Client: The target is protein archease, from Archaea.

Target sequence: MPYRYLEDIATADAAFEVEGKTLEELFRDAAIATFEVMADTGTVKPEVTREIELENEDVDNLLFDWLSELVYLKDAESLIFSRFDVNIRKNDAYKLKATVSGEPINQREHSLRSDVKAVTYHMFEVKKTGENWTARVVLDI

Starting minibinder: MEEAIREAREVLREMEEFVRRYDFTEREYYIYLHLFPRYIYGTLRRLKKEYPPEVLERLVVIYEGIIRQFQELVEELIRRYRAR

A model of the two together, with the target as the first chain:
């Protein structure tokens, strides 16, 4: 598992750490960790696709915006995502282009768990250690 | 610290008035539901330079409460929209 949930956090929150060799891996796996809070993504068919483009000078702000956009789309469009194809380039700023896929929420087919209300800034961190990227994220559930 | 809290509460009051005043679609309510936390946490990022960690921790708790209050309002407005 490229991510692990943190059990020391308050019971009204979910938290995880994620590690990746690339920003694309980090962002993809952070998205998976976020949606696994809400459902068994293995039960989610990648039938509906959305495209996301984001830009930020700071990678931590980009990750925050990335996860927040996914949670927004989940609510606004009643979707659960299970596939995340992320491309990130850095010129002057970090530019993210992603294709995310899933399907409408189905309480009978999806093993729904907790709802994610928001990504929080609580203990939020992205850093590069050696050649790896790590992030810590706390979610409001 | 007191000024930052007052400013955040003023933004809360203004946004509460805004979302109550207009009859938005469900999608529009979700837009504001998610934008408000992003805005409030955005202001906290700038304050990291001004305050020691223990003060920032207290600000985060207070800001989370402000965010929760707005979210509860918008969630109620969404429920009312769906009941129409």
């Amino acid at each position: 598992m490229p991510y692990r949930y943190l059990e020391d956090i308050a019971t009204a929150d979910a938290a995880f750490e994620v590690e990746g060799k690339t920003l694309e891996e980090l962002f993809r796996d952070a998205a998976i960790a976020t949606f696994e809070v809400m459902a068994d993504t293995g039960t989610v068919k990648p039938e509906v696709t959305r495209e996301i483009e984001l830009e930020n000078e700071d990678v931590d702000n980009l990750l925050f915006d990335w996860l927040s956009e996914l949670v927004y789309l989940k609510d606004a469009e009643s979707l659960i995502f299970s596939r995340f194809d992320v491309n990130i380039r850095k010129n002057d700023a970090y530019k993210l282009k992603a294709t995310v896929s899933g399907e409408p929420i189905n309480q009978r087919e999806h093993s729904l768990r907790s709802d994610v209300k928001a990504v929080t800034y609580h203990m939020f961190e992205v850093k590069k250690t050696g050649e790896n990227w790590t992030a810590r994220v706390v979610l409001d559930i | 610290m007191e000024e930052a809290i007052r400013e955040a509460r003023e933004v809360l009051r203004e946004m509460e008035e805004f979302v109550r005043r207009y009859d938005f679609t469900e999608r529009e309510y979700y837009i504001y539901l998610h934008l408000f936390p992003r805005y409030i946490y955005g202001t906290l990022r700038r304050l990291k330079k001004e305050y020691p960690p223990e003060v920032l921790e207290r600000l985060v708790v207070i800001y989370e409460g402000i965010i929760r209050q707005f979210q509860e309002l918008v969630e109620e407005l969404i429920r009312r929209y769906r009941a129409r």

Consultant: All structures and binding effects here are computed predictions, not experimental measurements.

Client: What happens with R38N in the binder's helix 2, together with V60Q in helix 3?

Consultant: Predicted affinity decreases sharply, so the starting design stays. Binder Arg38 forms a salt bridge with target Glu69 and a hydrogen bond to the backbone of target Ser68, while binder Val60 only grazes target His122. The mutant cannot be placed reliably. Shorter, neutral asparagine probably sacrifices the bridge, but either replacement could be responsible.

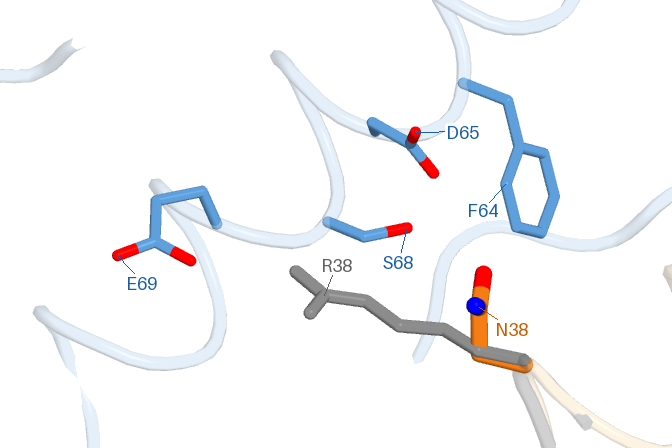
R38N, overlaid on the earlier pose near target Ser68 and Glu69, with the old side chain gray, the new one orange and target residues blue. In every panel, a dashed line is a polar contact in that particular model; only those that persist from model to model count as bonds in the text.

Client: And Y30H, in helix 2?

Consultant: It is predicted to be damaging. Binder Tyr30 rests against target Asp75 and Ala76, and with histidine the binding arrangement becomes uncertain. A smaller, more polar ring may cover this patch poorly.

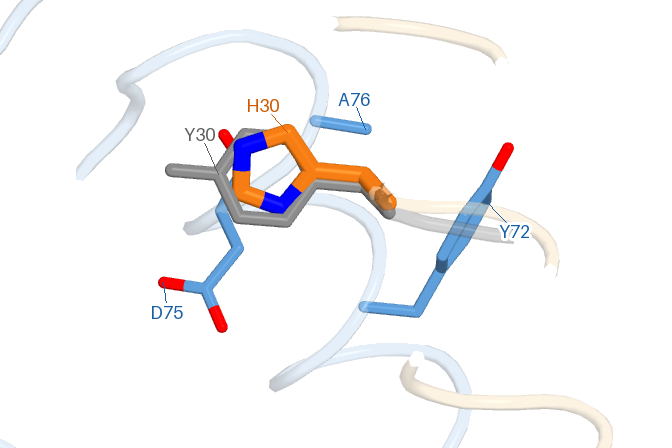
Y30H beside target Tyr72, Asp75 and Ala76.

Client: What about Y41L, further along that helix?

Consultant: This is computed to be unfavorable. Binder Tyr41 nestles against target Phe64, Thr120 and Tyr121. No dependable complex emerges with leucine, which plausibly lacks the broad, flat face that suits these aromatic neighbors.

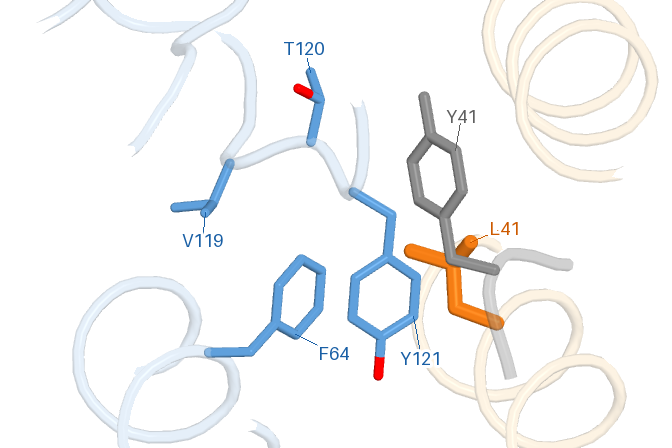
Y41L with target Phe64, Thr120 and Tyr121.

Client: How does H34F, also in helix 2, fare?

Consultant: It is predicted to be severely damaging. Binder His34 lies against target Val71 and Tyr72 and hydrogen-bonds to target Asp75. Phenylalanine keeps a ring but cannot make that bond, a likely cost, although the mutant's placement is unresolved.

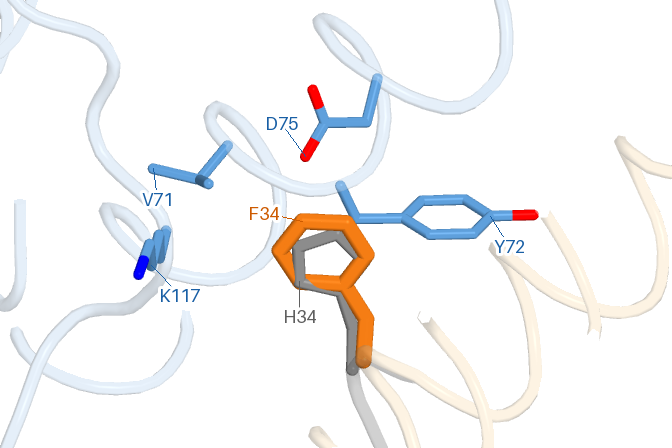
H34F among target Val71, Tyr72 and Asp75.

Client: Suppose helix 2 takes Y30L and R45A together?

Consultant: The pair is predicted to be tolerated, without gain, and is not kept. Binder Leu30 still meets target Asp75 but leaves Ala76. Binder Arg45 hydrogen-bonds to target Asn61 and leans on target Tyr121, whereas alanine just brushes Asn61. Salt bridges to target Glu77 and Asp140 also vanish. The contacts don't explain why this costs so little.

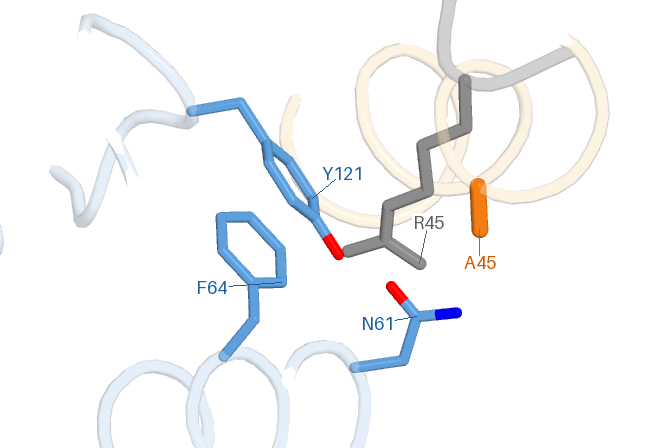
R45A near target Asn61, Phe64 and Tyr121.

Client: What does Q71E do in helix 3?

Consultant: Predicted affinity decreases. Binder Gln71 lightly touches target Ala118 and Asp140. The mutant has no trustworthy placement, but repulsion between the new glutamate and that aspartate is a reasonable inference.

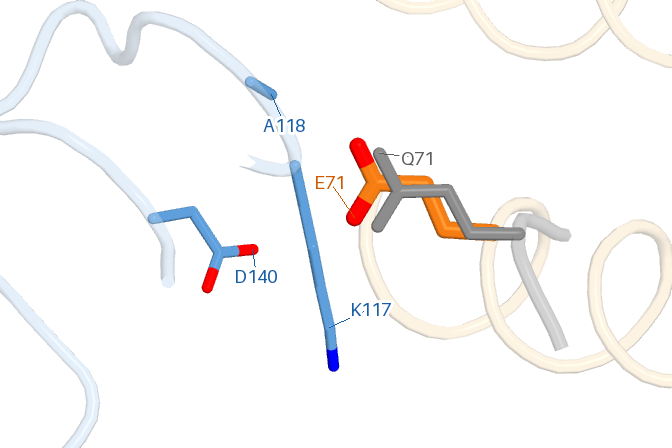
Q71E with target Lys117, Ala118 and Asp140.

Client: And L56F with L77R, both in helix 3?

Consultant: Together they are predicted to be advantageous, and this becomes the best design so far. Neither position contacts the target consistently, before or after. Elsewhere, binder Arg45 gains a salt bridge with target Asp65, and binder Glu64 a hydrogen bond to the backbone of target Tyr121, while binder Arg68 loses its bridge to target Asp140. The benefit may be indirect, and neither replacement can be credited alone.

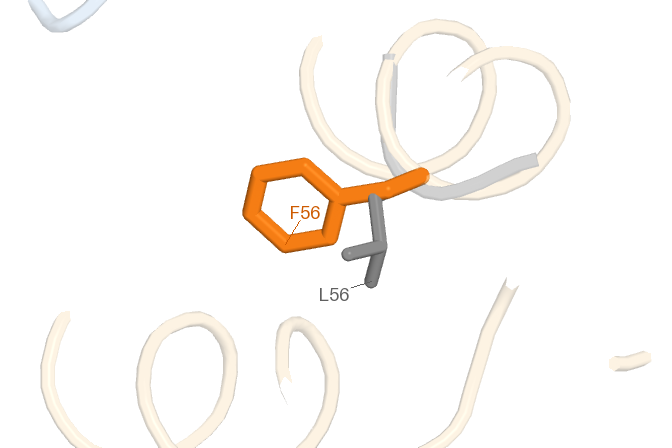
L56F, with the old binder overlaid on the new pose and no target residue close enough to draw.

Client: Building on that, what about R27M in helix 2?

Consultant: It is computed to be unfavorable. Binder Arg27 donates a hydrogen bond to the backbone of target Ala76. Methionine cannot, and merely skims that residue, which may explain the decline.

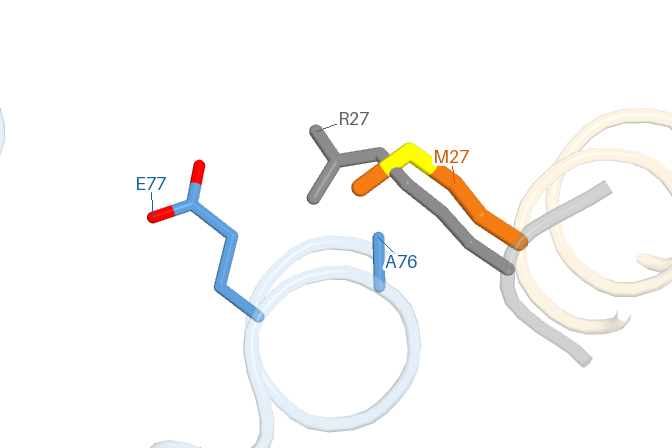
R27M beside target Ala76 and Glu77.

Client: How about E75K in helix 3?

Consultant: Predicted affinity decreases. Binder Glu75 forms a salt bridge with target Lys117. The replacement puts two positive charges together, probably turning attraction into repulsion.

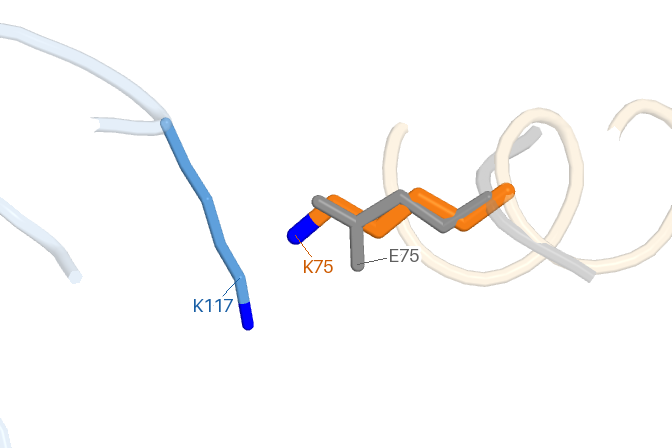
E75K next to target Lys117.

Client: And E64T, on the same helix?

Consultant: That replacement is predicted to be damaging. Binder Glu64 lies along target Thr120 and Tyr121, hydrogen-bonding to the latter's backbone. Threonine makes no lasting contact, apparently being too short to reach.

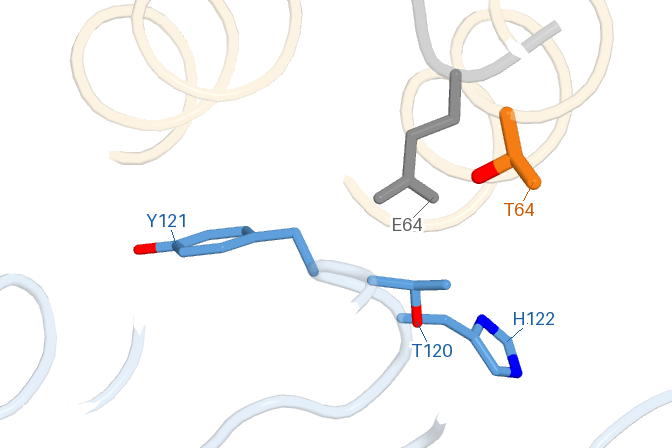
E64T with target Thr120, Tyr121 and His122.

Client: What comes of I31S in helix 2?

Consultant: The mutant is computed to be unfavorable. Both side chains only graze target Tyr72, so direct contacts explain little. Binder His34 and Glu64 lose some packing while other contacts form. Serine's weaker preference for helices might contribute.

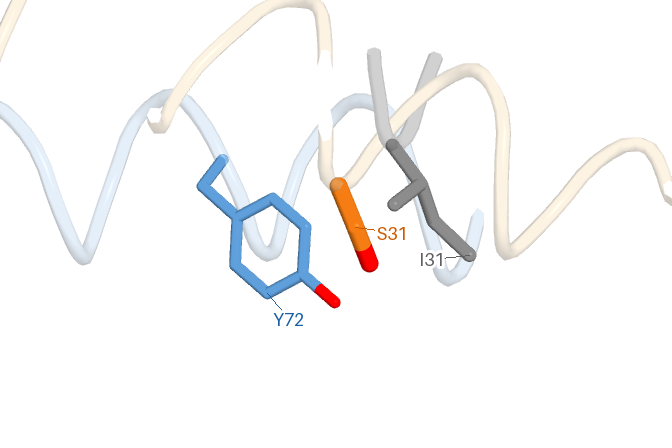
I31S near target Tyr72.

Client: What about R68V in helix 3?

Consultant: Predicted affinity decreases greatly. Binder Arg68 has only marginal contact with target Asp140 in the best design so far, yet valine leaves the complex ill-defined. Losing positive charge near that aspartate may matter, though so faint a contact hardly explains the size of the drop.

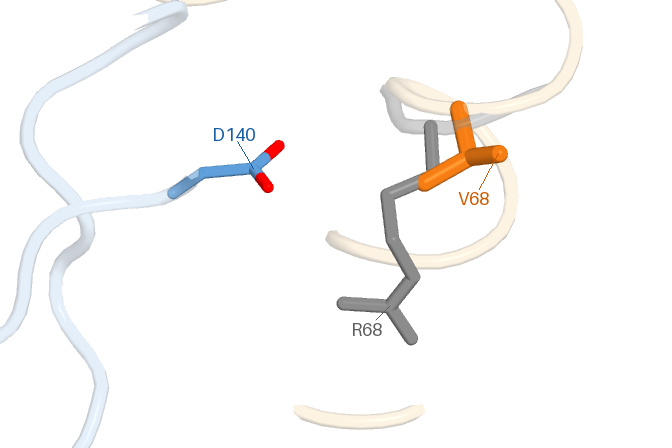
R68V beside target Asp140.

Client: And R45W in helix 2?

Consultant: It is predicted to be damaging. Binder Arg45 hydrogen-bonds to target Asn61 and Tyr121 and pairs with target Asp65. Tryptophan gives up that bridge, bonds to target Asp58 and spreads over target Asp60, Asn61 and Tyr121. Binder Glu64 also loses its hold on target Tyr121. Since alanine is tolerated here alongside Y30L, in an earlier design, disruptive bulk may matter more than lost charge.

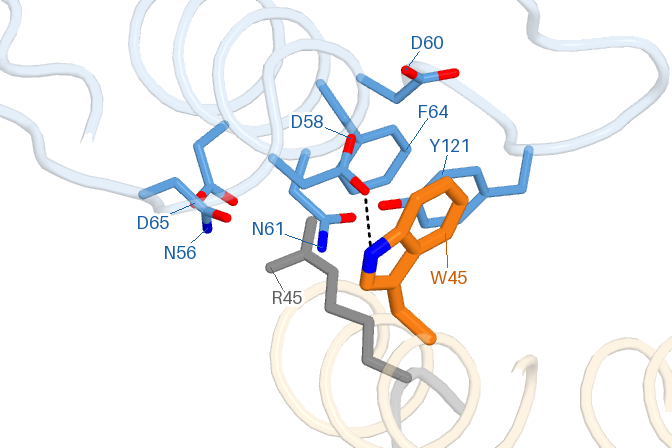
R45W among target Asp58, Asp60, Asn61, Asp65 and Tyr121.

Client: How does Q71R in helix 3 compare?

Consultant: Predicted affinity increases greatly, making this the best design so far. Where glutamine scarcely reaches target Asp140, binder Arg71 forms a salt bridge with it and lies against target Lys117. Binder Arg68 regains its own bridge to the same aspartate. Taken with Q71E, this suggests the site prefers positive charge.

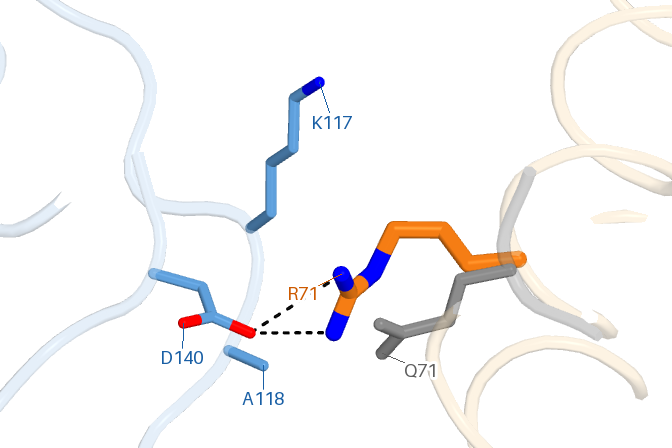
Q71R with target Lys117, Ala118 and Asp140.

Client: What does P37M do in helix 2?

Consultant: It is computed to be favorable and is carried forward. Binder Pro37 has no persistent target contact, and methionine only brushes target Lys117 and Ala118. However, binder Tyr41 and Arg45 gain hydrogen bonds to the backbones of target Val119 and Asn61, respectively. Proline interrupts a helix's hydrogen bonding, so removing it may seat these neighbors better.

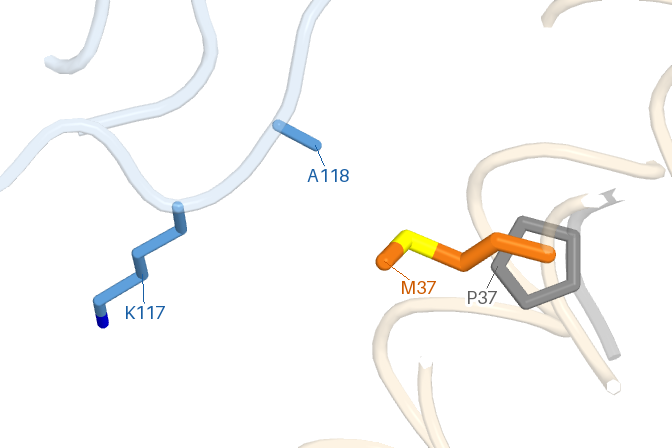
P37M near target Lys117 and Ala118.

Client: And F56H in helix 3?

Consultant: Predicted affinity is essentially unchanged, so phenylalanine stays. Binder Phe56 now rests on target Tyr121. Histidine drops that contact, and the bridge from binder Lys48 to target Asp60 goes too, suggesting that neither is essential.

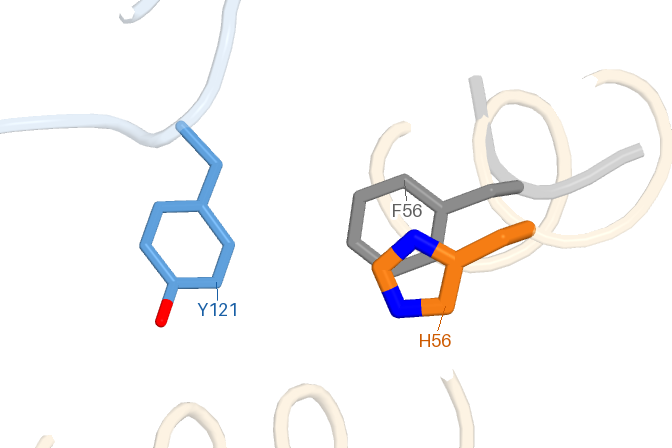
F56H beside target Tyr121.

Client: What about V60W, a turn further along?

Consultant: This is predicted to be damaging and is not kept. Binder Val60 sits against target Tyr121, whereas tryptophan meets target Thr120 and His122. Binder Glu64 loses its bond to the target backbone and ends up near the like-charged target Asp140, so the large ring probably displaces a useful neighbor.

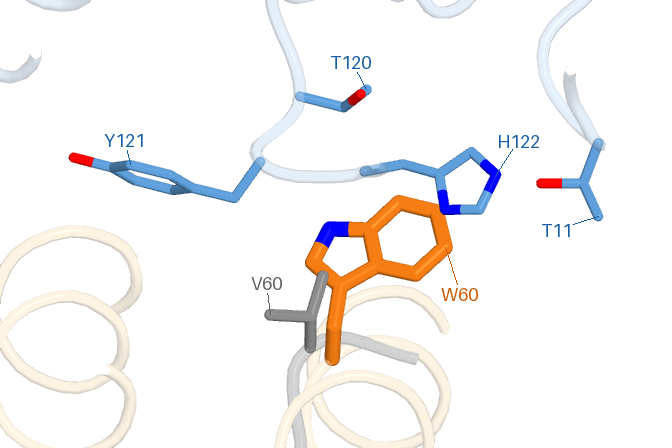
V60W with target Thr120, Tyr121 and His122.

Client: Which design is best overall?

Consultant: The one carrying L56F, L77R, Q71R and P37M. Its predicted affinity is far above that of the start, and its interface is modelled with confidence.

Final sequence: MEEAIREAREVLREMEEFVRRYDFTEREYYIYLHLFMRYIYGTLRRLKKEYPPEVFERLVVIYEGIIRQFRELVEERIRRYRAR

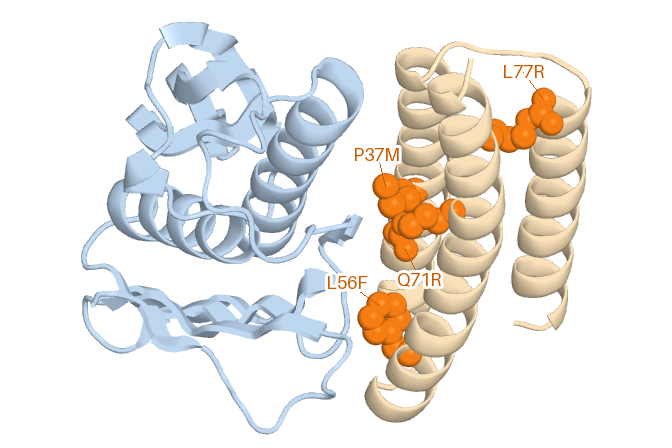
The whole final complex, with the target pale blue, the binder pale orange and side chains that differ from the start as orange spheres.

Client: So what does this target want from a binder?

Consultant: On binder helix 3, the predictions favor long side chains with well-matched charges: Arg68 and Arg71 for target Asp140, and Glu75 for target Lys117. Binder Glu64 supplies the reach to hydrogen-bond with the backbone of target Tyr121, and compact Val60 appears to leave it room.

On binder helix 2, they favor aromatic Tyr41 against target Phe64 and Tyr121, a hydrogen-bonding His34 for target Asp75, and Arg27 near target Ala76 and Glu77. Binder positions 30 and 31 seem to want hydrophobic surface, and position 37 does better with methionine than proline. Binder Arg38 and Arg45 complement target Glu69 and Asp65, though the need for each is less certain.

The predictions argue against placing like charges opposite target Lys117 or Asp140, shortening the binder's side chains at 64 or 68, or putting tryptophan at 45 or 60, where new contacts seem to come at a neighbor's expense.